Design review: a nanobody against a response regulatory domain

A tyrosine near the start of a helix was the most distinctive residue of the site on this target, a response regulatory domain-containing protein. The same helix presented a serine, an aspartate and a hydrophobic patch, while a neighbouring loop supplied lysine, proline and phenylalanine.

Target sequence: MAKVMVVDDAYSDLQVMESILRSAGHEVVTYLDGEHLEEKIVVERPDVLLLDIVMPKRNGFDVLRGLRKDQRTKQTHVVVVSSKNQESDRLWGLKQGADEYLPKPFTAEQLLTAVRRFAR

Starting nanobody (VHH) sequence: QLQLVESGGGLVQAGGSLRLSCTASGSTYRMGWFRQGPGKEREFVAYIYVGAGNTYYADSVKGRFTISRDNAKNTLYLQMNSLKSEDTAVYYCAATDENYPSGREVWGKGTRVTVSS

This is the structural model for those sequences.
Amino acid sequence: MAKVMVVDDAYSDLQVMESILRSAGHEVVTYLDGEHLEEKIVVERPDVLLLDIVMPKRNGFDVLRGLRKDQRTKQTHVVVVSSKNQESDRLWGLKQGADEYLPKPFTAEQLLTAVRRFAR
Amino acid sequence: QLQLVESGGGLVQAGGSLRLSCTASGSTYRMGWFRQGPGKEREFVAYIYVGAGNTYYADSVKGRFTISRDNAKNTLYLQMNSLKSEDTAVYYCAATDENYPSGREVWGKGTRVTVSS
């Protein structure tokens, strides 16, 4: 069991991921944007962050780089979840500091496997 | 501007079946059904990625509801079998424009389903 934070500007994707994760017994918090994410992480203390990199207000890679610079959040486990599904996109995400890359669309098993890596 | 029109809601007895339809005015990347029961928050029901065909279901409807799509008609379906009183809700279609896969969903106005015992 893990506490999972999900950040995605698409409400439907948040609801799909939340449903899969809760059905597997995980605790879930969701946010529609990456604003003040460092503060949210400090408050919620998630085991893993699922972060969509394609967001209109704040580029998800900018968010990730910000998390890696902040001493409070730089150790946070991050799975990037993205409709960008090329191998070069995955390699770039990992280079930017993601611990895992999960392309959309994913199966429930793929999502749960990615999260289970970081469960206690 | 993507537009969604739901239909097929109505009154049905518990154990019965109903099929909802949602017609989109243009190409979609992903589509789904959500519902909001009386005094409840909107909740996920079923979802499909149009091109890839991946489907997802809420636990409460697995085995009873089937999501499907007619690509030629740009129409999403929800076949609802073995209906229960707790399935009573306004059912909303949601979709994302194919040209903006990470963009915000467009929502329909909803179609009401009432399940009587």

All structures and outcomes here were computed, so the verdicts reflect predictions rather than measured affinities. Residues are numbered sequentially along each chain, not by an antibody scheme.

In the starting model, binder Glu105 and Trp107 lay against target Tyr11, and binder Arg30 paired with target Asp13. Binder Phe34, Phe44, Tyr47 and Tyr56 followed the helix, while binder Tyr49, Ala52 and Asn54 gathered around target Pro105.

1. Thr28Val was predicted to be affinity-neutral relative to the starting design. The edit replaced a hydroxyl with a methyl group, and neither side chain kept steady contact with the target, so there was probably little to gain or lose. Thr28 stayed.

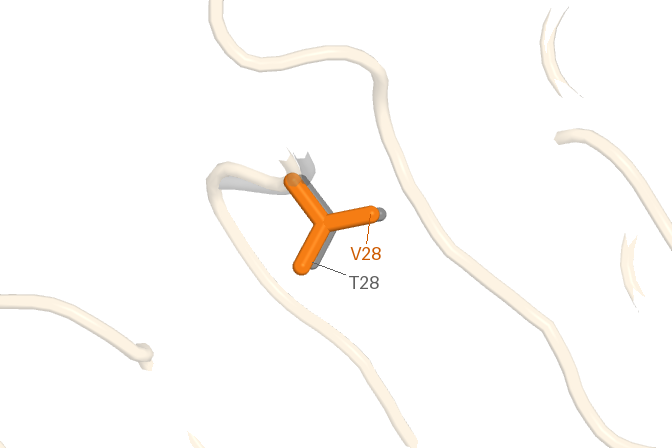
Thr28Val, with the old side chain gray and the new one orange; target residues, blue in other close-ups, were too distant to draw. Throughout, dashed lines are the polar contacts of just the one model drawn; the text follows the consensus of the predictions, so the two can differ.

2. Once Thr96Val was made, the binder was expected to grip the target more tightly than the best design so far. Neither residue engaged the target consistently, so contacts did not explain the gain. Valine suits beta strands and may have helped the nanobody's own packing. The edit was carried forward.

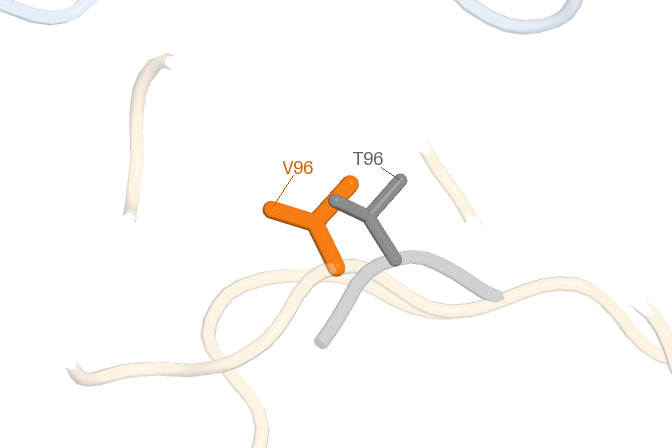
Thr96Val, with no target residue near enough to draw.

3. Against the target, Gly103Ser made for a better predicted binder. Glycine had no lasting contact, whereas serine just brushed target Asp9. So light a touch seemed an incomplete explanation, and replacing a flexible glycine may also have steadied the binder's loop. Ser103 was kept.

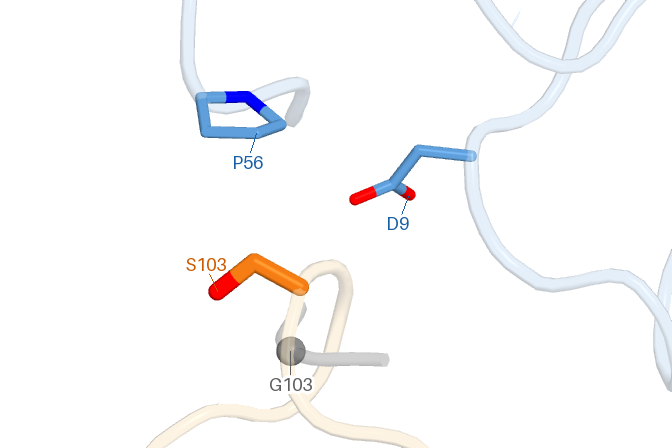
Gly103Ser near target Asp9 and Pro56, with the old binder laid onto the new pose.

4. In silico, the Tyr56Leu mutant's affinity declined steeply relative to the best design so far. Tyrosine had rested on target Val16, Ile20 and Phe106 and hydrogen-bonded to the Phe106 backbone. Leucine retained only Ile20 of these and met target Thr107 and Ala108 instead. Elsewhere, binder Arg30 and Tyr47 lost their packing against target Asp13 and Ser12 respectively, and binder Asp59 lost its hydrogen bond to target Ser23. The shorter, branched side chain apparently unsettled the wider interface, and the edit was dropped.

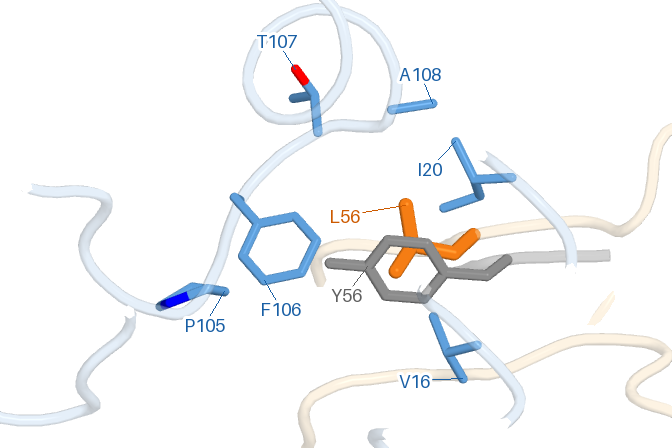
Tyr56Leu among target Val16, Ile20, Phe106, Thr107 and Ala108.

5. On this prediction, Tyr29Ser made binding stronger. Tyrosine had leaned on target Ser83, and serine had no steady partner, so the gain came despite a lost contact. Removing the bulky ring may have let nearby loops settle better, though the contacts did not show this. The edit joined Thr96Val and Gly103Ser.

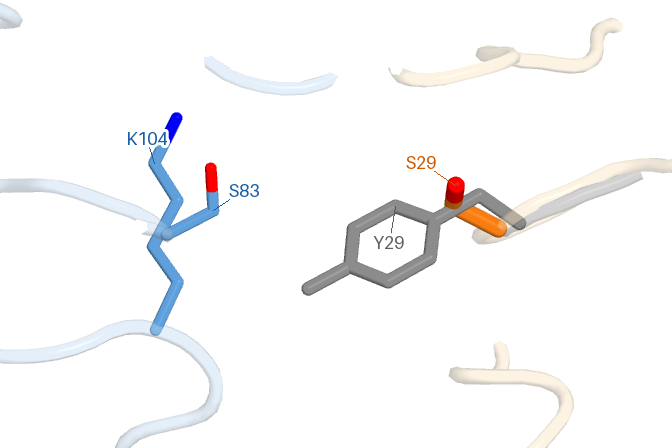
Tyr29Ser beside target Ser83 and Lys104.

6. Tyr56Met was computed to be affinity-reducing. Methionine still reached target Val16, Ile20 and Phe106, and binder Trp107 gained contact with target Ser12, but the hydrogen bond to the Phe106 backbone was gone. The loss was milder than with leucine, suggesting that covering this hydrophobic patch mattered and that tyrosine's ring or hydroxyl added something more. Tyr56 stayed.

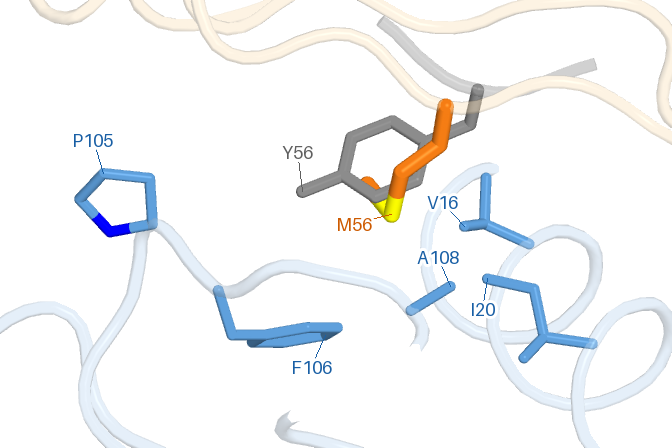
Tyr56Met with target Val16, Ile20 and Phe106.

7. With Tyr49Val in place, the modelled binder held the target far more loosely. In the best design so far, the ring lay across target Lys104 and Pro105, whereas valine reached only the proline. The pose shifted, bringing binder Tyr56 against target Ser19 and Ala108, while binder Tyr47 lost its hold on target Ser12 and binder Arg30 its packing against target Asp13. Valine was probably too short to support the original seating, and it was rejected.

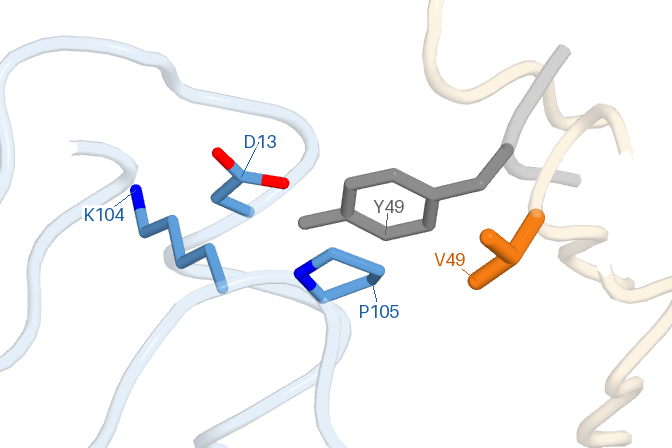
Tyr49Val near target Asp13, Lys104 and Pro105.

8. Ser102Thr made for an essentially unchanged binder in the prediction. Serine only grazed target Val54 and Pro56, and threonine grazed Val54 alone. The added methyl group seemed to find nothing useful at this edge of the site, and Ser102 remained.

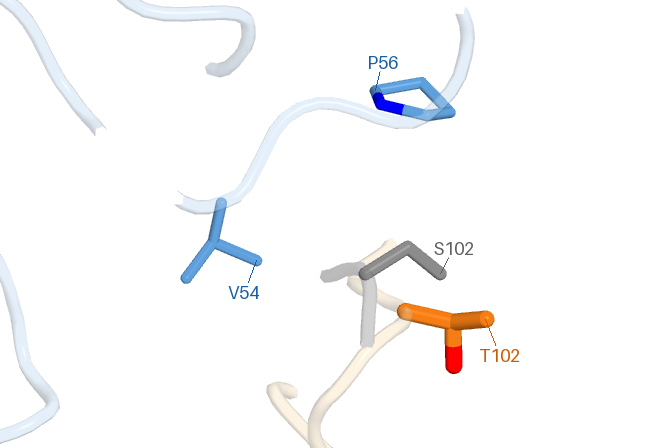
Ser102Thr next to target Val54 and Pro56.

9. The Glu105Asp mutant's computed affinity was on par with the best design so far. Aspartate preserved glutamate's hydrogen bonds to the backbone of target Tyr11 and Ser12 and to the Ser12 side chain. Its packing moved from target Ala10 and Tyr11 to Tyr11 and Ser12, and the backbone of binder Ser103 gained a hydrogen bond to target Asp9. Backbone amides at the start of a helix welcome a carboxylate, which probably explained why either acid served. The edit was not carried forward.

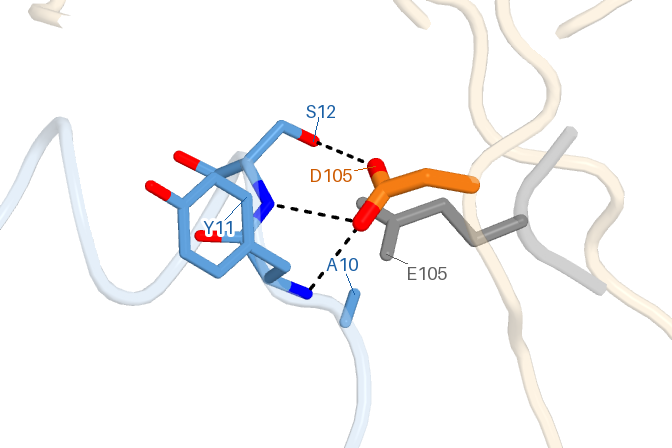
Glu105Asp with target Ala10, Tyr11 and Ser12.

10. By this prediction, Tyr49Asn made binding much weaker. Tyrosine had covered target Lys104 and Pro105, but the mutant could not be placed reliably, leaving its contacts unknown. As with valine, a small side chain probably could not stand in for the broad ring. Tyr49 was retained.

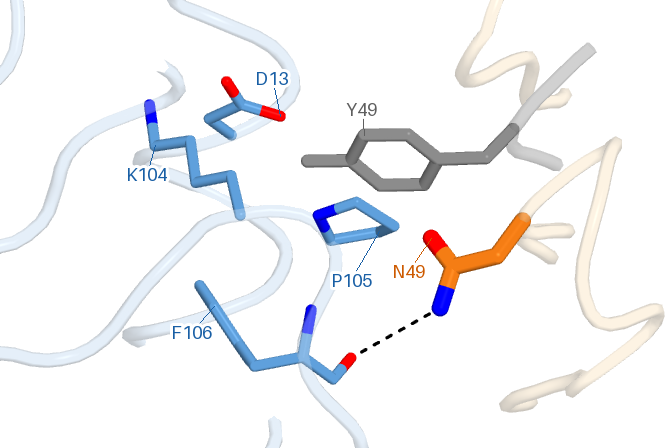
Tyr49Asn with target Asp13, Lys104, Pro105 and Phe106.

11. Arg30Ile was predicted to be strongly affinity-reducing. Arginine had lain against target Asp13 and formed a salt bridge with it, despite the nearby positive charge of target Lys104. The isoleucine mutant gave no trustworthy pose. Any relief of repulsion was presumably outweighed by losing the charge pair, and the edit was discarded.

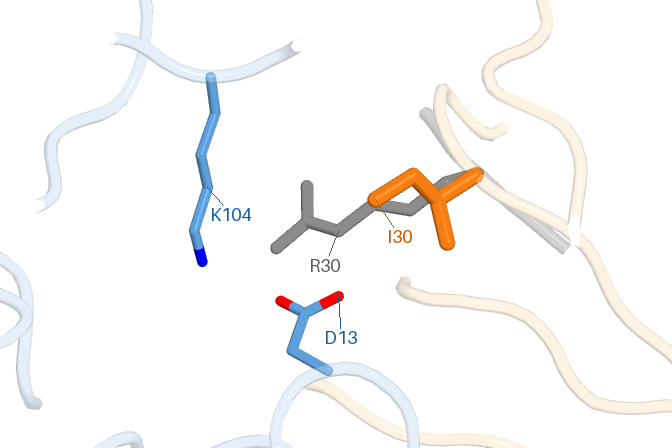
Arg30Ile near target Asp13 and Lys104.

12. Once Tyr49Phe was made, the binder was expected to grip more loosely than the best design so far. Phenylalanine met target Lys104 and Pro105 just as tyrosine had, so these contacts did not explain the decline. The hydroxyl had bonded to target Asp13 in the starting model and may still have suited the polar surroundings. Keeping the ring cost less than valine or asparagine had, but Tyr49 stayed.

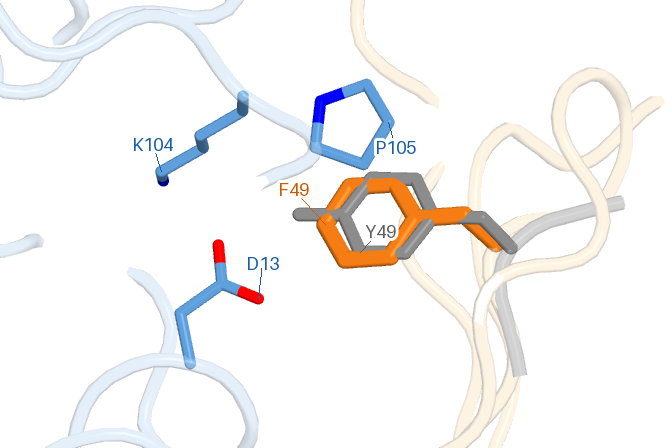
Tyr49Phe beside target Asp13, Lys104 and Pro105.

13. Against the target, Tyr100Glu made for about the same predicted binder. Tyrosine's contact with target Lys84 disappeared, and glutamate found no regular partner. Meanwhile, binder Glu98 settled against target Ser83, and binder Arg104 formed salt bridges with target Asp9 and Asp52. These gains may have offset the loss. The edit was not adopted.

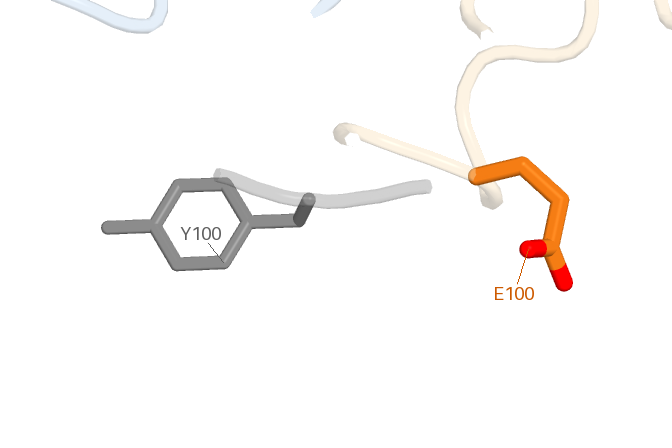
Tyr100Glu, with the old binder laid onto the new pose and no target residue close enough to draw.

14. In silico, the Glu105Ile mutant's affinity fell far below that of the best design so far. Isoleucine touched target Tyr11 and Ser12 but could not reproduce glutamate's hydrogen bonds to them. Binder Tyr49 gained a hydrogen bond to target Asp13, yet binder Arg30 lost its packing there, and binder Glu98 and Tyr100 lost contacts with target Ser83 and Lys84 respectively. Set beside the tolerated aspartate, this suggested that the carboxylate mattered more than chain length. Glu105 remained.

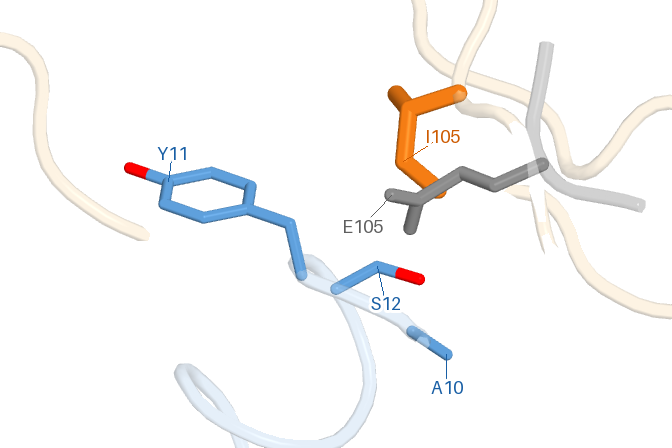
Glu105Ile against target Ala10, Tyr11 and Ser12.

15. On this prediction, Asn54Leu made little difference to binding. Asparagine had contacted target Pro105, and leucine extended that to Phe106 and Thr107, while binder Tyr100 lost touch with target Lys84. The broader contact brought no evident net benefit, and Asn54 stayed.

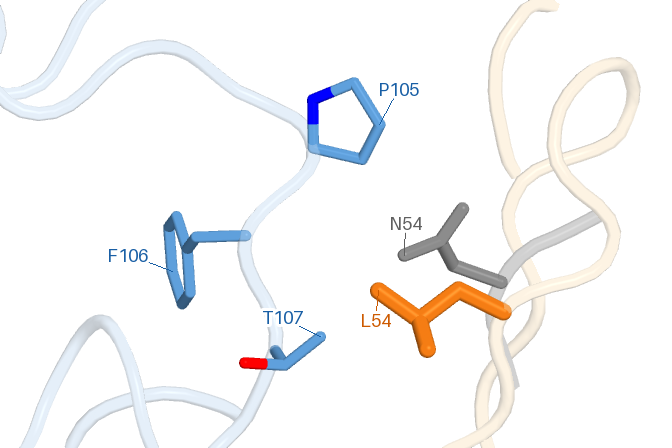
Asn54Leu along target Pro105, Phe106 and Thr107.

16. Arg30Trp was computed to be severely affinity-reducing. It removed the salt bridge to target Asp13, and no dependable pose emerged. Both an aliphatic and a large aromatic replacement had now fared badly, pointing to arginine's charge and flexible reach rather than its bulk. Arg30 was retained.

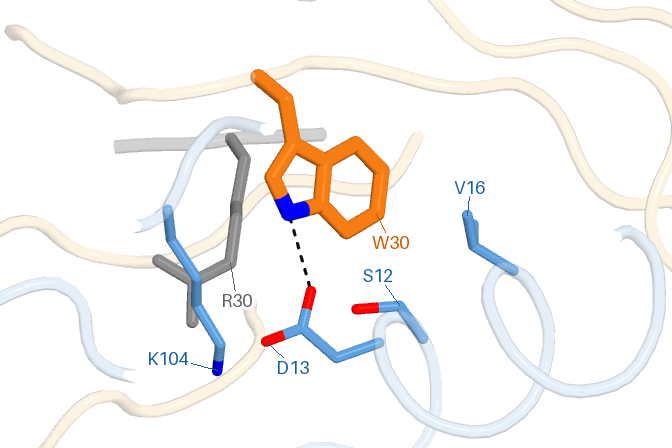
Arg30Trp among target Ser12, Asp13, Val16 and Lys104.

The best design overall was mutant 5, Tyr29Ser/Thr96Val/Gly103Ser, which was predicted to bind far better than the start and had a confidently modelled interface.

Final sequence: QLQLVESGGGLVQAGGSLRLSCTASGSTSRMGWFRQGPGKEREFVAYIYVGAGNTYYADSVKGRFTISRDNAKNTLYLQMNSLKSEDTAVYYCAAVDENYPSSREVWGKGTRVTVSS

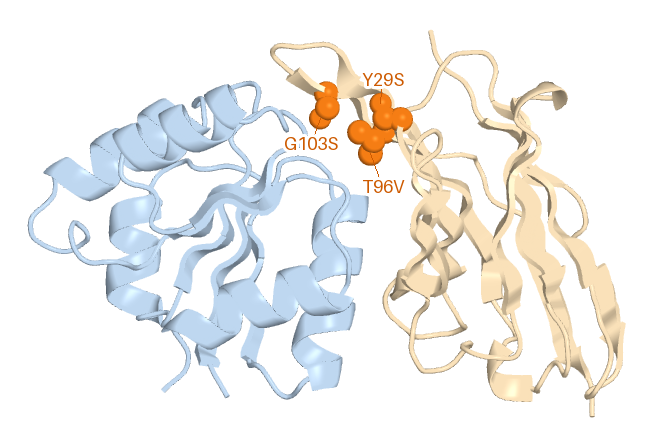
The final complex, with the target pale blue, the binder pale orange and the Tyr29Ser/Thr96Val/Gly103Ser side chains as orange spheres.

The predictions favored an interface carried by binder positions 30, 49, 56 and 105. They preferred arginine at 30 to pair with target Asp13, and glutamate or aspartate at 105 to accept hydrogen bonds from target Tyr11 and Ser12. Tyrosine did best at 49, across target Lys104 and Pro105, and at 56, where it covered target Val16, Ile20 and Phe106 and bonded to the Phe106 backbone. Binder Phe34, Phe44, Tyr47, Asp59 and Trp107 also lined the helix, but their importance went untested.

The predictions disfavored hydrophobic replacements at binder positions 30 and 105, small side chains or loss of the hydroxyl at 49, and leucine or methionine at 56. The edits tried at 28, 100, 102 and 54 were tolerated without benefit. The favored route was to preserve the central contacts and adjust positions that scarcely met the target in the final model, with serine at 29 and 103 and valine at 96.